Researcher: The target is dynein axonemal heavy chain 6-like from Bilateria, possibly a single domain of it.

Target sequence: MDINAERPKVRLLLDEVQVSIDELQNQAFQYKSFQKNFKVEVTKYEALEELSAEVKLKQLLWDSLEEWDALQAGWMECKFEELDPETLSAQVNKYAKCVNQLEKGLPPNSVVPRLKEHVEGMREKV

Starting minibinder, 64 residues: PPSNTDFEKLFELLNSTDDIDSEEKDEIVEIASEFLEIPDRSNSKSIKRIRAKFRSFNSSFSNS

What is the site like?

Modeller: It is mostly helical. Target Tyr31, Phe34 and Phe38 form an aromatic patch facing both binder helices. The binder's second helix continues along target Leu13, Val17 and Leu51, past charged Glu54 and Lys58, toward Met1 and Trp62. All structures and binding outcomes here are computed predictions, not measurements.

Researcher: In the starting binder, second-helix Ile50 touches target Val17 and Leu51, while terminal Ser64 touches target Met1 and hydrogen-bonds to Ser110. Any binding penalty from Ile50Trp/Ser64His?

Modeller: Yes, a predicted penalty. No reliable pose emerges. Tryptophan may be too bulky here, but its effect cannot be separated from histidine's.

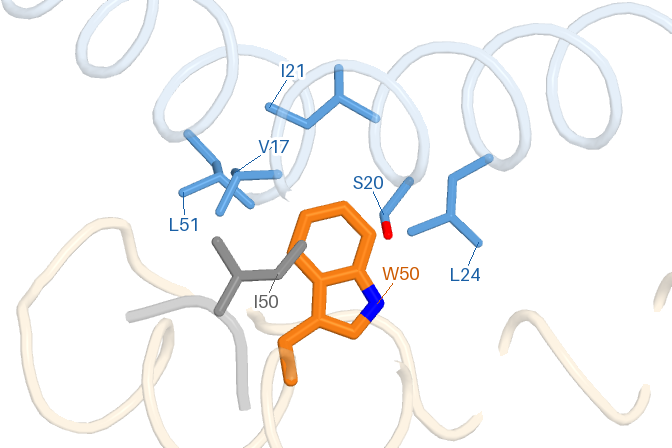
Ile50Trp, with the old side chain gray, the new one orange, and target residues including Val17 and Leu51 blue. Here and below, any dashes link polar atoms that lie close in one sampled model; some don't hold up in repeat predictions, and the text doesn't count them.

Researcher: Binder loop residue Pro2 grazes target Tyr31. First-helix Phe7 contacts target Tyr31 and Phe34, and second-helix Leu36 spans the aromatic patch and target Gln35. Does Pro2Ser/Phe7Ala/Leu36Tyr make a better binder than the incumbent, our best design so far?

Modeller: No, it is predicted to be poorer, and its placement is uncertain. Losing the Phe7 ring or crowding position 36 could be responsible.

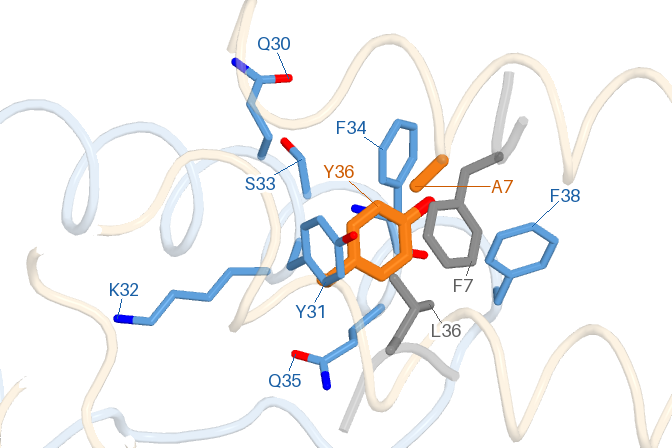
Leu36Tyr and Phe7Ala, laid onto the earlier pose beside target Tyr31, Phe34 and Phe38.

Researcher: First-helix Asn4 touches target Phe34, Leu36 covers the aromatic patch, and second-helix Phe54 contacts target Leu13, Leu14, Val17, Val55 and Lys58. Would Asn4Arg/Leu36Val/Phe54Ile be preferred?

Modeller: No, the incumbent is expected to bind better. There is no dependable pose to explain why, though valine and isoleucine branch near the backbone and may suit the helix less.

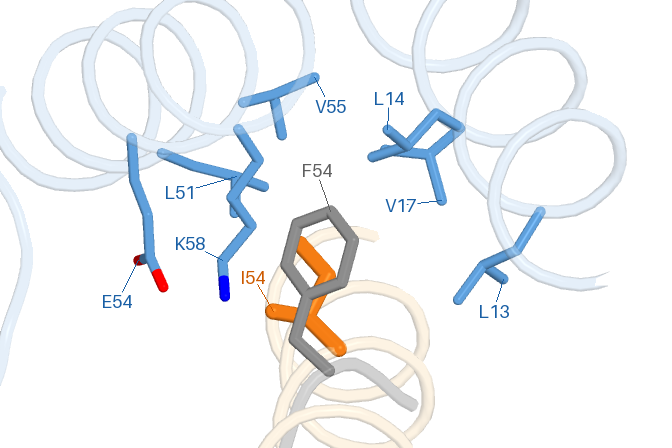
Phe54Ile near target Leu13, Val17 and Lys58.

Researcher: First-helix Glu8 rests on target Phe34, and second-helix Phe57 on target Val10 and Leu13. How does Glu8Ser/Phe57Asp affect the favorability of binding?

Modeller: It goes down in the prediction, with no trustworthy pose. Placing a charge against nonpolar side chains is a plausible cost.

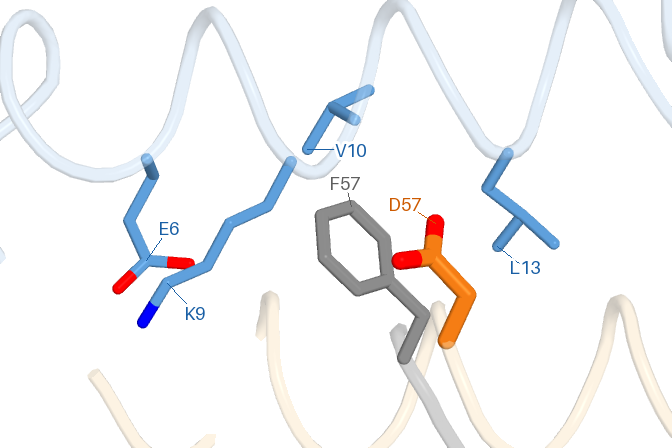
Phe57Asp near target Val10 and Leu13.

Researcher: Binder Phe54 lies against that hydrophobic stretch and target Lys58. Is Phe54Leu alone likely to reinforce the interaction?

Modeller: Yes, reinforcement is predicted, and this becomes the incumbent. Leucine keeps only the contact with target Lys58, so contacts don't explain the gain. A smaller, helix-friendly residue may let the helix settle better.

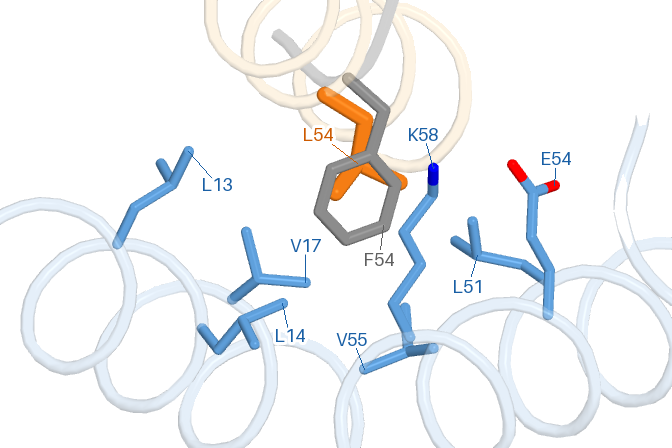
Phe54Leu near target Leu13, Val17 and Lys58.

Researcher: Second-helix Asn58 hydrogen-bonds to target Lys58. Any penalty from Asn58Asp?

Modeller: None; it is a predicted bonus and is carried forward. Aspartate forms a salt bridge with target Lys58, which probably outweighs the like charge of nearby target Glu54. Binder Arg51 shifts its salt bridge from target Glu54 to Glu50.

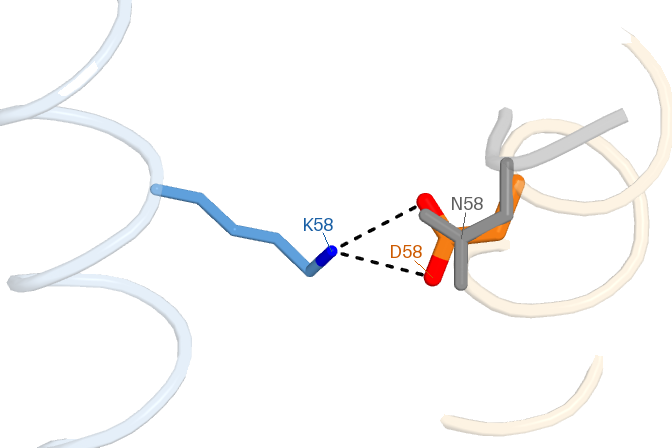
Asn58Asp beside target Lys58.

Researcher: In the second helix, Pro39 touches target Gln27 and Tyr31, and Phe57 touches target Lys9, Val10 and Leu13. Is the Pro39Phe/Phe57Trp variant a better binder?

Modeller: No, it is modelled as poorer. Phe39 adds target Tyr45, but Trp57 loses target Val10, and binder Leu36 leaves target Phe34 and Phe38. The larger rings may displace the helix.

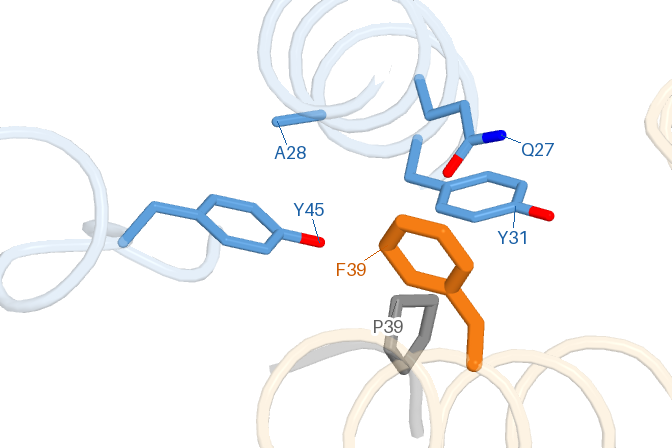
Pro39Phe near target Gln27, Tyr31 and Tyr45.

Researcher: First-helix Phe11 contacts target Asn37 and Phe38. In the second helix, Asp40 contacts target Thr43 and Tyr45, while Asn43 only brushes the target. Would Phe11Leu/Asp40Arg/Asn43Ile be preferred?

Modeller: Yes, it is predicted to bind better, and all three replacements stay. Leu11 adds target Phe34, Arg40 keeps target Thr43, and Ile43 nestles against target Ala28, Tyr31 and Tyr45. Binder Arg51 regains its bridge to target Glu54. The new nonpolar packing may help, but no replacement can be credited alone.

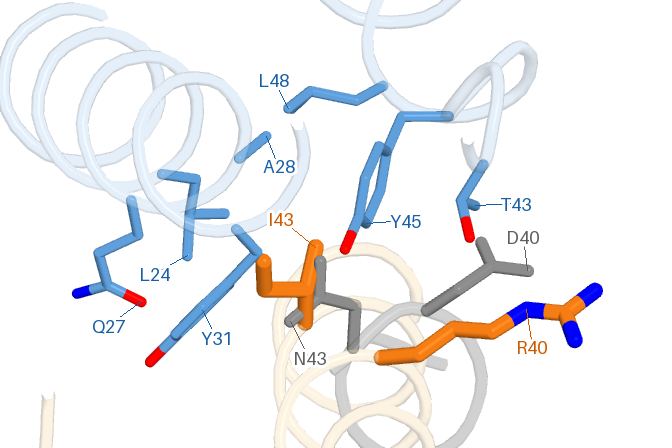
Asn43Ile and Asp40Arg near target Ala28, Tyr31, Thr43 and Tyr45.

Researcher: Binder Glu8 and Leu11 meet the aromatic patch, and Phe57 lies on target Lys9, Val10 and Leu13. What does Glu8Gln/Leu11Glu/Phe57Arg do to binding favorability?

Modeller: The computed favorability falls. Gln8 keeps target Phe34 and Glu11 hydrogen-bonds to target Asn37, but Arg57 brings positive charge near target Lys9. That repulsion, or charges on nonpolar surface, could explain it.

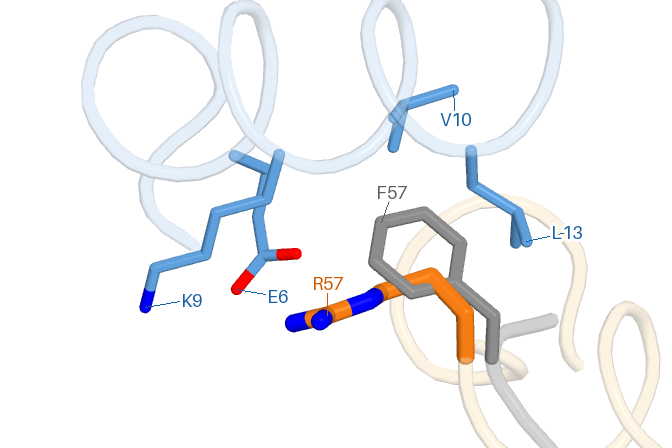
Phe57Arg near target Lys9, Val10 and Leu13.

Researcher: Late in the second helix, Phe61 contacts target Met1, Glu6, Val10, Trp62 and Val111, with a backbone hydrogen bond to Ser110. Is Phe61Gly likely to strengthen the interaction?

Modeller: No, predicted binding is about the same, so the incumbent stays. Glycine hardly reaches the target, suggesting that the ring contributes little overall despite its contacts.

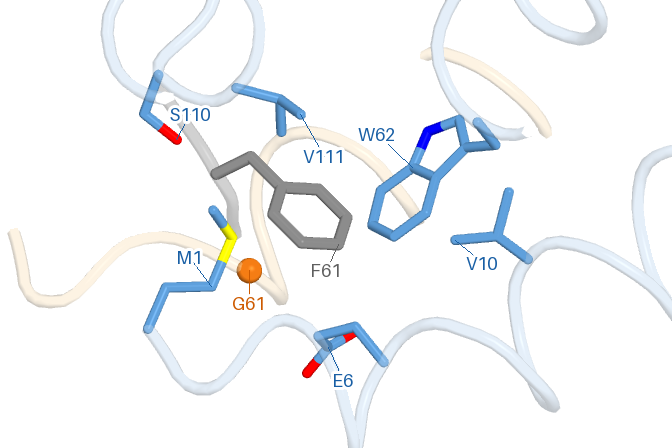
Phe61Gly near target Met1, Val10 and Trp62.

Researcher: Binder Asn4 hydrogen-bonds to target Gln30 and touches Phe34, while Phe61 has those same contacts. Any penalty from Asn4Met/Phe61Ile?

Modeller: None; a gain is predicted, making this the incumbent. Met4 lies across target Gln30, Tyr31 and Phe34, and Ile61 against target Met1 and Trp62. Binder Phe7 regains target Tyr31, and binder Ser62 hydrogen-bonds to target Ser110. Flexible methionine may cover the rings better, though either replacement could be responsible.

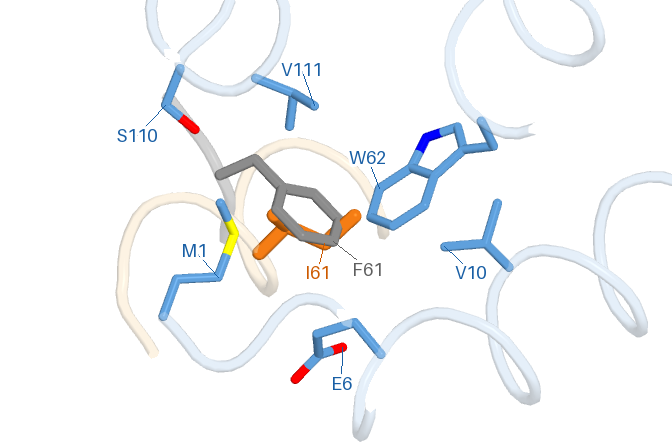
Phe61Ile near target Met1, Trp62 and Ser110.

Researcher: In the second helix, Asp26 has no lasting target contact, while Leu36 and Pro39 touch target Tyr31. Does Asp26Ala/Leu36Val/Pro39Gly give a better binder?

Modeller: No, a poorer one is predicted. Ala26 stays out of contact and Val36 adds target Gln35, but Gly39 only skims target Tyr31. Lost packing or extra backbone flexibility may be the cost.

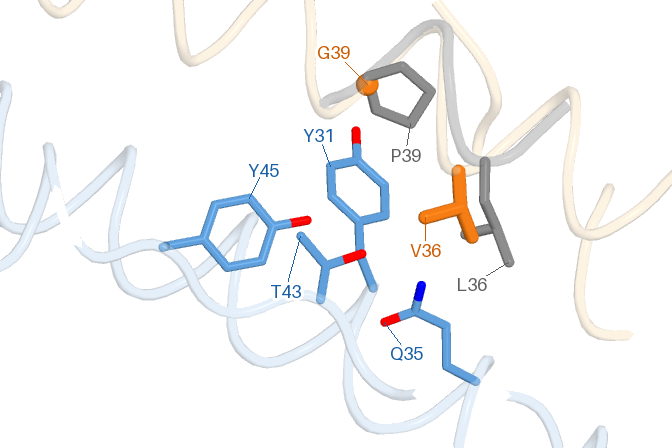
Leu36Val and Pro39Gly near target Tyr31 and Gln35.

Researcher: Binder Met4 covers target Gln30, Tyr31 and Phe34, and Leu11 meets target Asn37 and Phe38. Second-helix Ile47 contacts target Ala47, Leu48 and Leu51. Would Met4Gln/Leu11Pro/Ile47Leu be preferred?

Modeller: No, the incumbent is expected to bind far better. Gln4 nearly loses contact, and Leu47 trades target Leu51 for Leu24. Pro11 still reaches the patch, but lacks a backbone amide hydrogen and may disrupt the first helix.

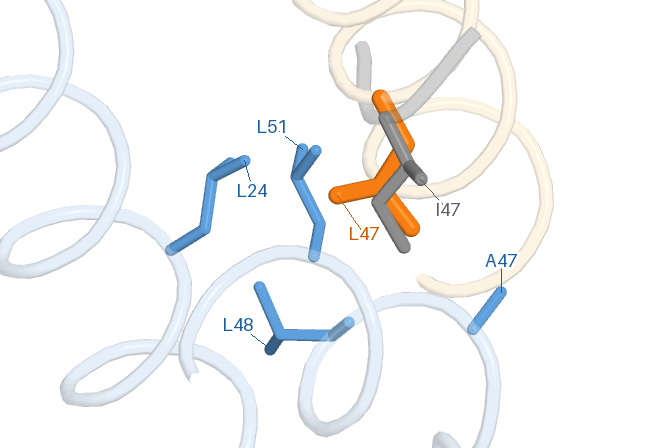
Ile47Leu near target Leu24, Ala47, Leu48 and Leu51.

Researcher: Binder Arg40 rests on target Thr43. How does binding favorability respond to Arg40Pro?

Modeller: It drops sharply in the prediction. Pro40 touches target Tyr31 instead, while binder Phe7 and Pro39 lose that ring. A second consecutive proline probably distorts the helix.

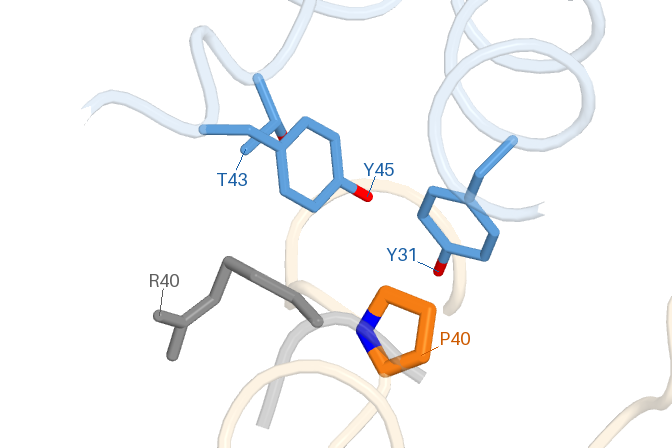
Arg40Pro near target Tyr31, Thr43 and Tyr45.

Researcher: Second-helix Val29 just grazes target Phe38 and Val40. Is Val29Ile likely to reinforce the interaction?

Modeller: No, modelled binding is essentially unchanged, so valine stays. Isoleucine grazes the same residues, probably too peripherally to matter.

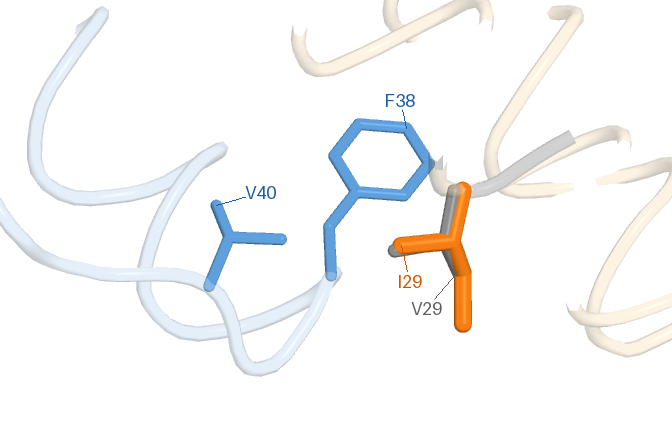
Val29Ile near target Phe38 and Val40.

Researcher: In the first helix, Met4 covers target Gln30, Tyr31 and Phe34, and Leu14 touches target Phe38. Second-helix Ser62 hydrogen-bonds to target Ser110. Any penalty from Met4Arg/Leu14Tyr/Ser62Val?

Modeller: Yes, a penalty is computed. Tyr14 keeps target Phe38, but Arg4 retains only target Phe34 and Val62 loses the hydrogen bond. Either loss could contribute.

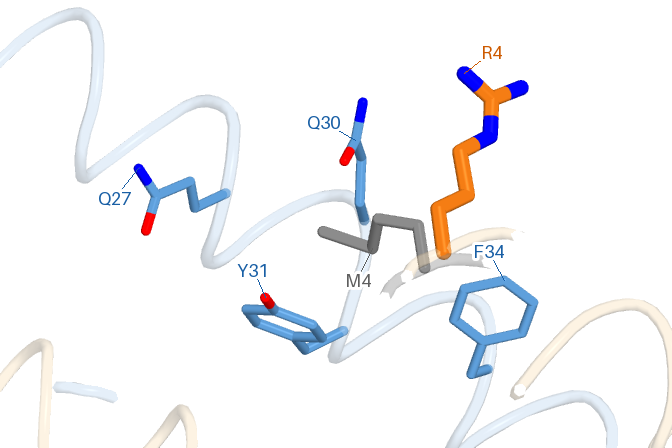
Met4Arg near target Gln30, Tyr31 and Phe34.

Researcher: Binder Phe7 sits against target Tyr31 and Phe34. Is the Phe7Ser variant a better binder?

Modeller: No, it is predicted to be far poorer. Serine keeps only target Phe34, and binder Met4 and Glu8 lose their contacts with the aromatic patch. The phenyl ring appears to anchor its neighbors too.

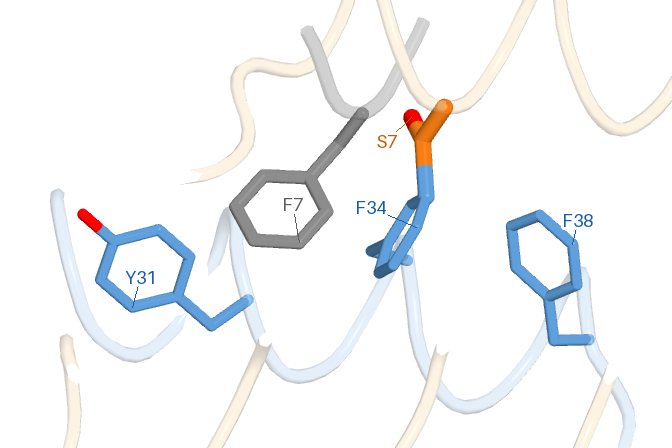
Phe7Ser near target Tyr31, Phe34 and Phe38.

Researcher: Second-helix Ala32 touches target Phe38. Would Ala32Phe be preferred?

Modeller: No, neither is predicted to bind better, so alanine stays. The ring adds target Phe34 and Gln35, while binder Ile43 loses target Ala28, perhaps offsetting the gain.

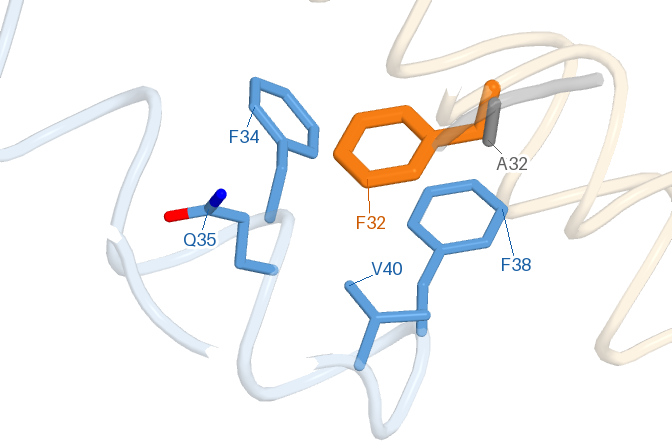
Ala32Phe near target Phe34, Gln35 and Phe38.

Researcher: First-helix Leu10 contacts target Phe38, and terminal Ser64 now only brushes target Met1 and Glu6. Is Leu10Tyr/Ser64Pro likely to reinforce the interaction?

Modeller: No, it is expected to undermine it. Tyr10 keeps target Phe38, binder Leu36 gains that contact, and Pro64 makes no stable one. These contacts don't explain the decline.

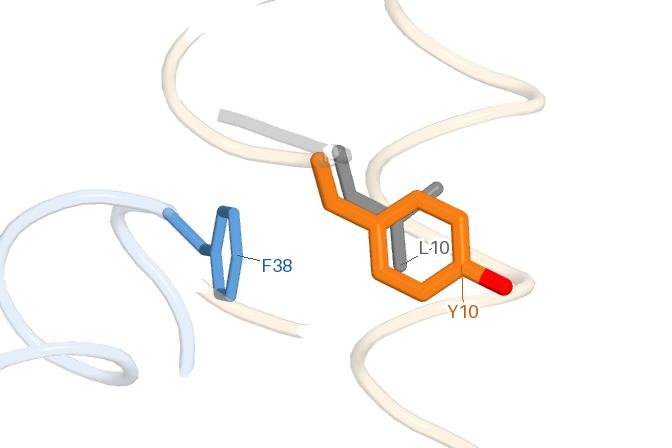
Leu10Tyr beside target Phe38.

Researcher: Which design is best overall?

Modeller: The one carrying Asn4Met/Phe11Leu/Asp40Arg/Asn43Ile/Phe54Leu/Asn58Asp/Phe61Ile. It is predicted to bind far better than the start, with a confidently modelled interface.

Final sequence: PPSMTDFEKLLELLNSTDDIDSEEKDEIVEIASEFLEIPRRSISKSIKRIRAKLRSFDSSISNS

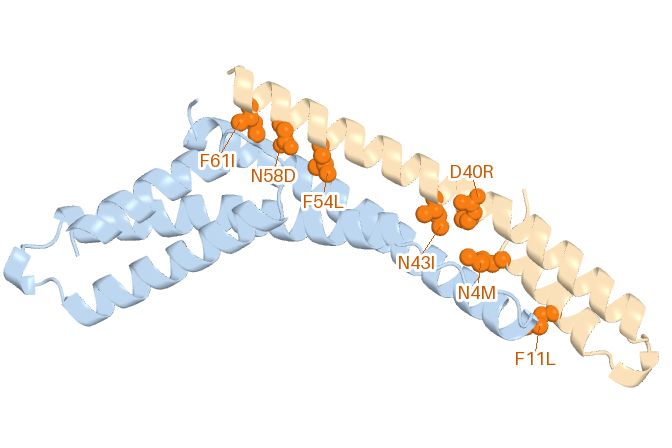
The final complex, with the target pale blue, the binder pale orange, and side chains that differ from the start as orange spheres.

Researcher: What does this target want from a binder?

Modeller: The predictions favor nonpolar cover over target Tyr31, Phe34 and Phe38. The ring of binder Phe7 has the clearest support, surrounded by Met4 and leucines 10, 11, 14 and 36. Along the binder's second helix, they favor hydrophobic Ile43, Ile47, Ile50 and Phe57, although those positions change only in combinations. Leucine is preferred to phenylalanine at binder position 54, and position 61 needs no ring.

Beside this packing, binder Asp58 supplies a favored negative charge for target Lys58, while binder Arg51 and Lys53 pair with target Glu54 and Glu16, respectively.

The predictions disfavor serine at binder position 7 and proline at 40. Less certainly, they disfavor proline at 11 and charge at 57. Extra bulk at 29 or 32 brings no predicted gain.